# Varying an antibody interface against the NLRP5 pyrin domain

The target is the pyrin domain of NACHT, LRR and PYD domains-containing protein 5 (NLRP5) from cattle, Bos taurus. The site spans helices and adjoining loops, mixing hydrophobic surface, charged side chains and exposed backbone.

Target sequence: MREAKIAPLSNYGLQWCFEQLGKEEFQTFKALLKEHASESAACSFPLVQVDRADAESLASLLHEHCRASLAWKTSTDIFEKMSLSALSEMARDEMKK

Starting antibody Fv: VH: QVQLQESGPGLVKPSETLSLTCTVSGFSVGDAHWHWVRQAPGKGLEWLGVINYSGRTYYNTPFTSRLTISVDTSKNQFSLKLSSVTAADTAVYYCARASSTALDHWGQGTLVTVSS VL: EIVLTQSPDFQSVTPKEKVTITCRASQSVYKFLHWYQQKPDQSPKLLIKHATDLHSGIPSRFSGSGSGTDFTLTINSLEAEDAATYYCQQSFDRPSTFGQGTKLEIK

Folding the sequences together gives this model.
Amino acid sequence: MREAKIAPLSNYGLQWCFEQLGKEEFQTFKALLKEHASESAACSFPLVQVDRADAESLASLLHEHCRASLAWKTSTDIFEKMSLSALSEMARDEMKK
Amino acid sequence: QVQLQESGPGLVKPSETLSLTCTVSGFSVGDAHWHWVRQAPGKGLEWLGVINYSGRTYYNTPFTSRLTISVDTSKNQFSLKLSSVTAADTAVYYCARASSTALDHWGQGTLVTVSS
Amino acid sequence: EIVLTQSPDFQSVTPKEKVTITCRASQSVYKFLHWYQQKPDQSPKLLIKHATDLHSGIPSRFSGSGSGTDFTLTINSLEAEDAATYYCQQSFDRPSTFGQGTKLEIK
């Protein structure tokens, strides 16, 4: 379904994680995501779309171009690089599912 | 240096609307998440709601029908309106900033008394 | 709604002693648990974010530990200025909630 739902964001998906970030932190995450993609062949996505993404569309982009476990692994690695221990711990648990 | 300052009437009559403004200096209101928290006299802290820099709002369950949080980027302010107040809404009201879910800057707080 | 239960409600402690305050969540909040200090007639102040991370400008005698449901704030070698009420807050599930507070008094 391409349209966003108007439901409470109490689930613990990637969109929720990105929504916890302030604006500067979100931009940093996106920069590290682009660096990660250039260093790995596992996930490949359009860099222009990353630049323009908000939290919802970035979560969708990751799910479209990566398996769920790999999207969570990538996010875990980036959260760790950013020293965001709460997000990295949660993302690591999601990666193992 | 980031500073937050609450302003608004200190006395509100029952059934009327409580209206407060938080003025932000040293930081753009468009770049963080902004919270309201209150504390009834002699009681603990109660989370009211948040407005994200994206413009999305989330409210504590008892307040979903009465609470509105909004942002005015031109004045670098965000605001709270709580309708249909009763004596139970008497509290010190705090505005606060978050950038990774923790409330890292708080205003001084303003006491609002609901009384006839 | 996630309930946070702090222990103890009140503690009176001799200066320079170690103090431990606990916060137990009714369900897992991972590390989305923060500690605040509130002195009389002042606004709360962030001490520890994300269970373990000391906030900028906070003295190193404060530390936090835990993940999931059980969390601890530790204050080593108490100072007179540490007399305050301490709150934990979870930010994992909406609505965000606070513990009931722990009032710390220095003898």

Numbering runs sequentially along each chain, and antibody residues are marked VH or VL. At the start, VH mainly meets the stretch around target E19 and K23, while VL covers target W16, A86, L87 and M90.

Every structure here, and every gain, loss or tie, is a computational estimate rather than a measurement. Each round is compared with the parent sequence, the best design up to that point.

## Round 1: VL R94->Y

VL R94->Y, in CDR-L3, leaves predicted binding about the same, so the parent sequence stays. Arginine only grazes target L9, W16, E19 and Q20, and tyrosine only grazes Q20. Elsewhere, VH R56 loses its salt bridge to target E19, while VL D53 gains a hydrogen bond to target S85. Such changes may offset one another.

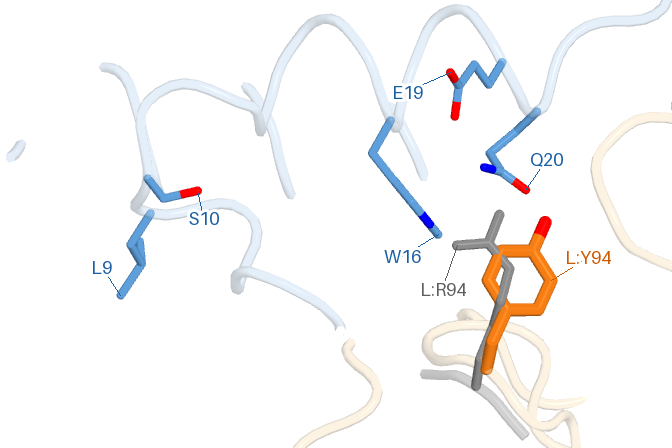
VL R94->Y, with the old side chain in gray, the new one in orange and target L9, S10, W16, E19 and Q20 in blue. Only one of the repeated predictions is pictured each time, with dashes for its possible hydrogen bonds; the description keeps to bonds found in a majority of the models.

## Round 2: VH S99->Q

In CDR-H3, VH S99->Q is computed to be neutral and is not kept. The serine's backbone hydrogen bond to the backbone of target G22 fades to a faint contact. Target E89 meanwhile trades a hydrogen bond with VL S67 for a salt bridge with VL K31, which may help compensate.

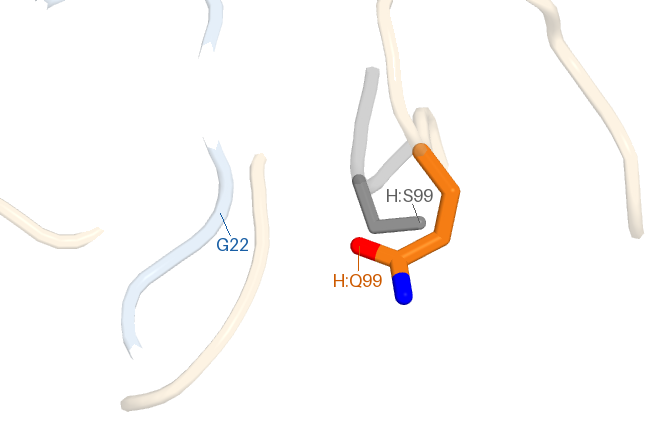
VH S99->Q beside target G22.

## Round 3: VH S99->E

VH S99->E ties with the parent sequence in silico and is set aside. Glutamate preserves the hydrogen bond to target G22. That bond joins main-chain atoms, which may explain why a longer, charged side chain matters little.

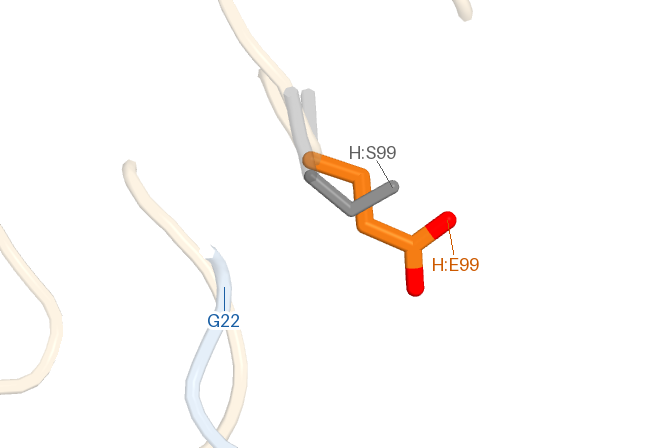
VH S99->E beside target G22.

## Round 4: VL R94->D

With VL R94->D, predicted binding is weaker, and the substitution is dropped. Aspartate rests against target K5, replacing arginine's glancing contacts with target L9, W16, E19 and Q20. Since uncharged tyrosine is tolerated here, the likely problem is the added negative charge in the vicinity of target E19.

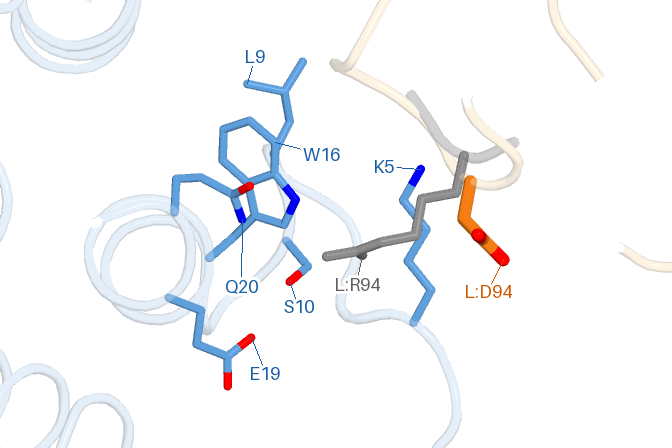
VL R94->D with target K5, L9, W16, E19 and Q20.

## Round 5: VH N52->L and VL S91->A

Together, VH N52->L in CDR-H2 and VL S91->A in CDR-L3 outperform the parent sequence in silico, and both are carried forward. Leucine packs against target E19, which asparagine hardly reaches, and VH Y58 now lies against it too. Alanine keeps serine's light contact with target W16 and also brushes Q20.

Glutamate has a nonpolar stem beneath its charged tip, so leucine plausibly suits it. Neither substitution is tested alone, however, so the credit belongs to the pair.

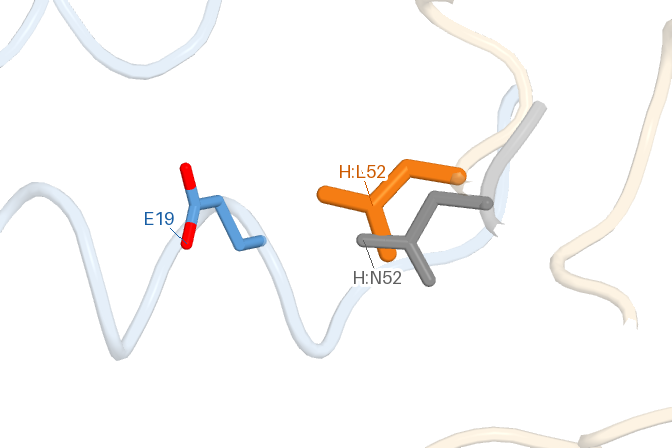
VH N52->L next to target E19.

## Round 6: VH D31->E

The CDR-H1 substitution VH D31->E makes little computed difference and is not retained. Aspartate's salt bridge with target K23 gives way to packing, and the longer glutamate comes near the like-charged target E24. New contacts from VH R56 and T57 to the target's N-terminal segment may balance this.

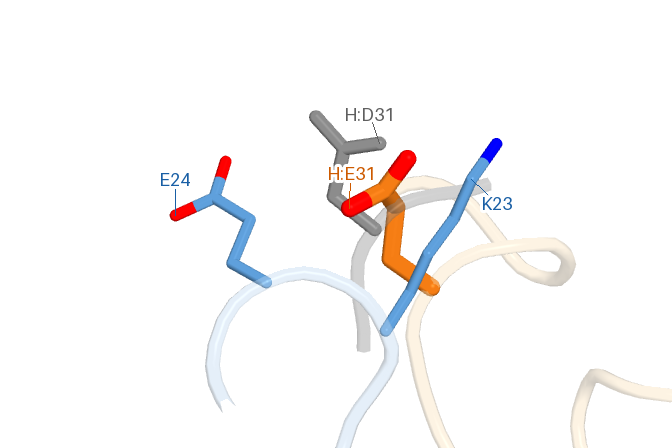
VH D31->E with target K23 and E24.

## Round 7: VL F92->G

Predicted binding holds steady with VL F92->G in CDR-L3, and the parent sequence stands. Phenylalanine lies against target W16 and M90, with a backbone hydrogen bond to W16, whereas glycine merely skims target I6 and W16. VL Y30 also loses target D93, while contacts appear at target M1. The contacts do not clearly explain why losing the ring costs so little.

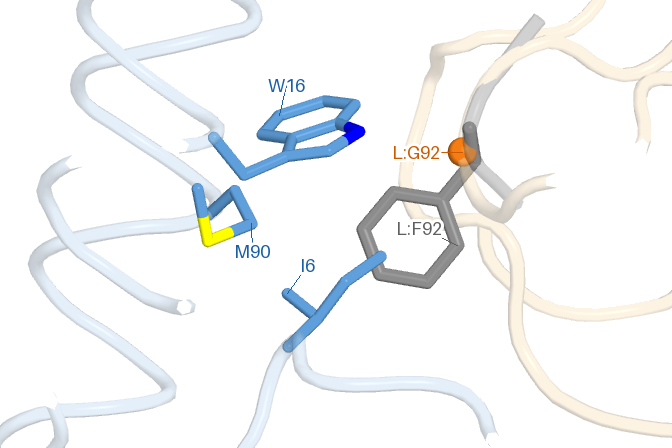
VL F92->G with target I6, W16 and M90.

## Round 8: VH H33->F and VL R94->M

Combining VH H33->F in CDR-H1 with VL R94->M is computed to be strongly unfavorable, and both are discarded. In the parent sequence, the histidine hydrogen-bonds to the backbone of target E19 and L21, and the arginine by now forms a salt bridge with E19.

The variant cannot be placed reliably on the target, so its contacts are unknown. Neither new side chain can reproduce those polar interactions, a plausible cause, but the blame cannot be divided between them.

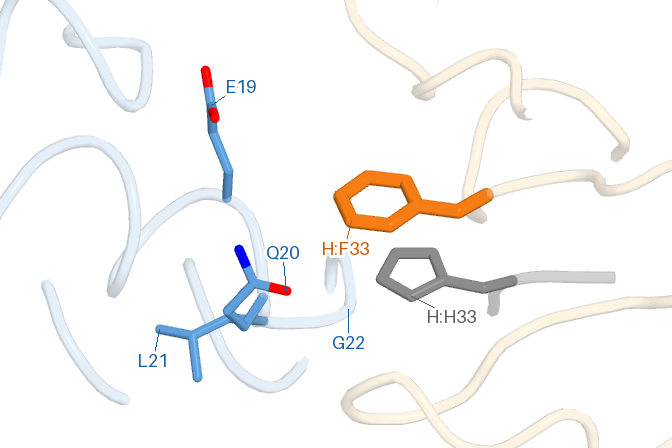
VH H33->F with target E19, Q20, L21 and G22.

## Round 9: VH H33->N

VH H33->N gives stronger predicted binding and enters the parent sequence. Asparagine retains the hydrogen bond to the backbone of target E19 but gives up the one to L21. The contacts alone do not explain the gain, although a compact amide may fit against this backbone more easily than a ring.

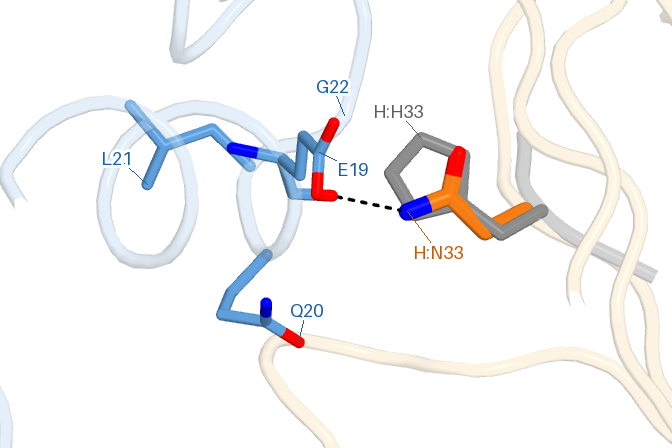
VH H33->N with target E19, Q20, L21 and G22.

## Round 10: VL K31->M

In CDR-L1, VL K31->M is neutral in silico, so lysine stays. Its salt bridge with target E89 becomes a packing contact with the same residue. Charged groups must shed water to pair, which may be why nonpolar contact serves about as well.

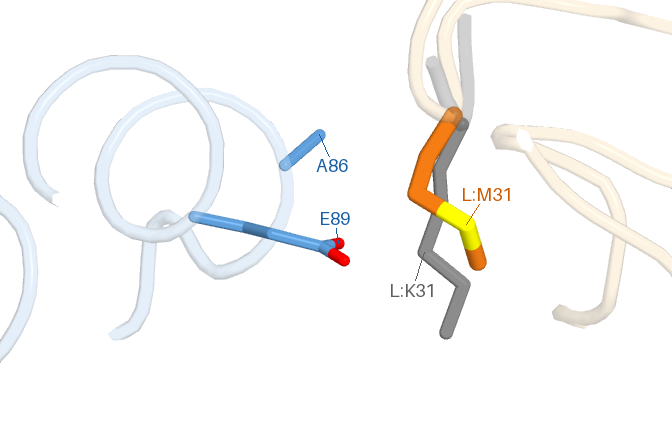
VL K31->M near target A86 and E89.

## Round 11: VH Y53->P

VH Y53->P, in CDR-H2, underperforms in silico and is rejected. Tyrosine covers target G22, K23 and F26, while proline finds no consistent partner. The antibody shifts, breaking the salt bridge from VH R56 to target E19 and separating VL F92 from target Y12 and M90. Both the lost aromatic surface and proline's constrained backbone could contribute.

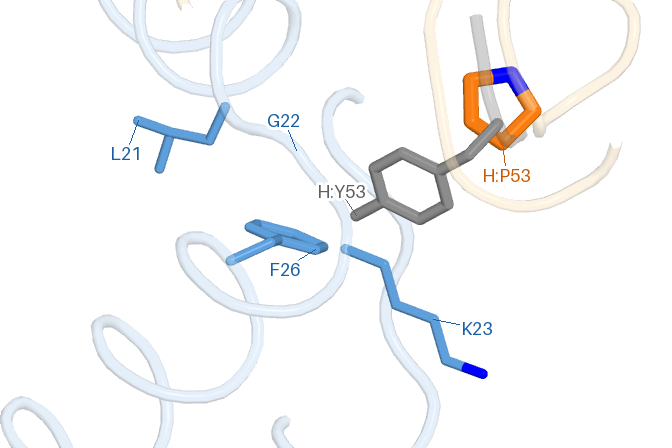
VH Y53->P with target L21, G22, K23 and F26.

## Round 12: VH Y53->W and VL R94->Y

Pairing VH Y53->W with VL R94->Y leaves predicted binding essentially unchanged, and the pair is not adopted. Tryptophan keeps the packing against target G22, K23 and F26 and adds a hydrogen bond to the backbone of L21. At VL position 94, a salt bridge with target E19 is exchanged for packing against I6. The antibody also shifts, losing salt bridges to target E56 and E89 and gaining contacts with target R2, so gains and losses may cancel.

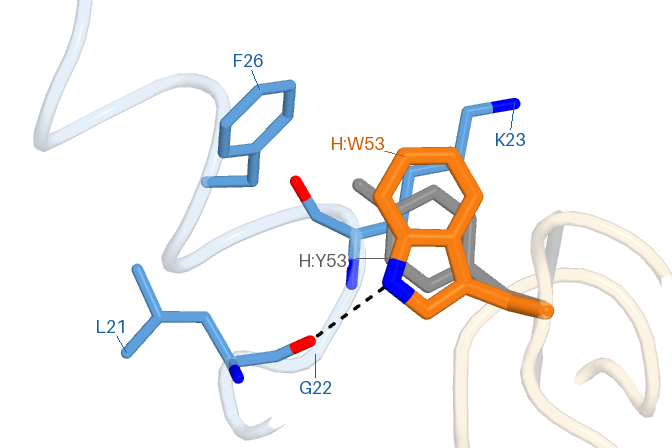
VH Y53->W in the paired variant, with target L21, G22, K23 and F26.

## Round 13: VH Y53->W

Alone, VH Y53->W is computed to be slightly favorable and is carried forward. Tryptophan covers target G22, K23 and F26 as tyrosine does, and again hydrogen-bonds to the backbone of L21, presumably through its ring NH. The comparison with round 12 suggests that VL R94->Y cancels this small benefit there.

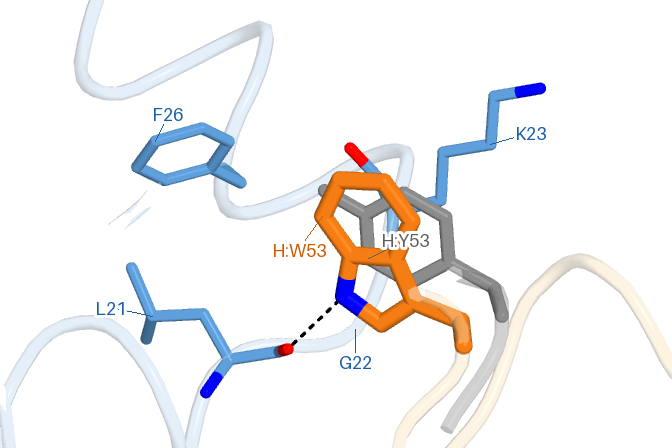
VH Y53->W alone, with target L21, G22, K23 and F26.

## Round 14: VH S100->F

VH S100->F, in CDR-H3, performs on a par with the parent sequence in silico and is left out. Serine sits just within reach of target Q20 and L84, while phenylalanine packs against both, as well as L21 and L87. The ring looks suited to these leucines, so the contacts leave the tie unexplained.

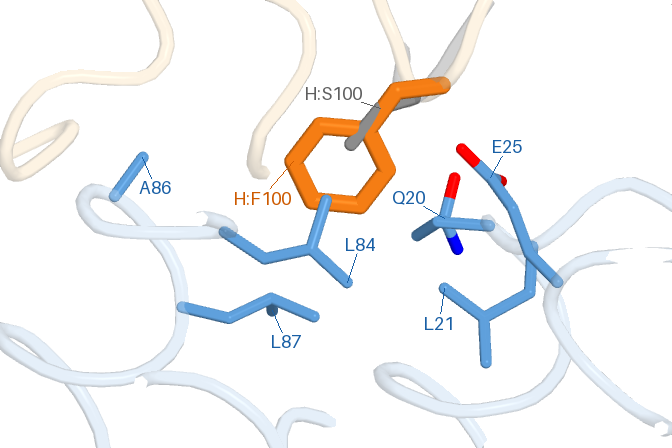
VH S100->F with target Q20, L21, E25, L84, A86 and L87.

## The resulting design

The best design is that of round 13, carrying VH H33->N, VH N52->L, VH Y53->W and VL S91->A. Its predicted binding is far stronger than the starting antibody's, and its interface is modelled with confidence.

Final sequence: VH: QVQLQESGPGLVKPSETLSLTCTVSGFSVGDANWHWVRQAPGKGLEWLGVILWSGRTYYNTPFTSRLTISVDTSKNQFSLKLSSVTAADTAVYYCARASSTALDHWGQGTLVTVSS VL: EIVLTQSPDFQSVTPKEKVTITCRASQSVYKFLHWYQQKPDQSPKLLIKHATDLHSGIPSRFSGSGSGTDFTLTINSLEAEDAATYYCQQAFDRPSTFGQGTKLEIK

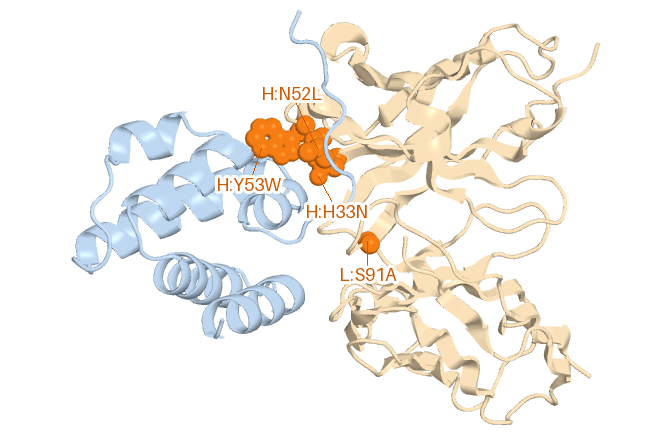
The whole final complex, with the target in pale blue, the antibody in pale orange and the side chains that differ from the start as orange spheres.

## What this target wants from a binder

The predictions favor a close fit to the target stretch from E19 to F26. They prefer a compact, hydrogen-bonding side chain at VH 33 and an aromatic one at VH 53, with tryptophan slightly ahead of tyrosine. Leucine at VH 52 and alanine at VL 91 are favored as a pair. Target E19 is the hub of the final model: VH N33 bonds to its backbone, VH L52 and Y58 pack against it, and VH R56 and VL R94 pair with its charge.

VL Y30, F32 and F92 cover the hydrophobic surface around target W16 and M90, although the ring at VL 92 appears dispensable and the other two are untested. The substitutions tried at VH 31, 99 and 100 and at VL 31 bring no predicted gain.

The predictions argue against aspartate at VL 94, proline at VH 53 and, most strongly, nonpolar replacements at VH 33 and VL 94 together.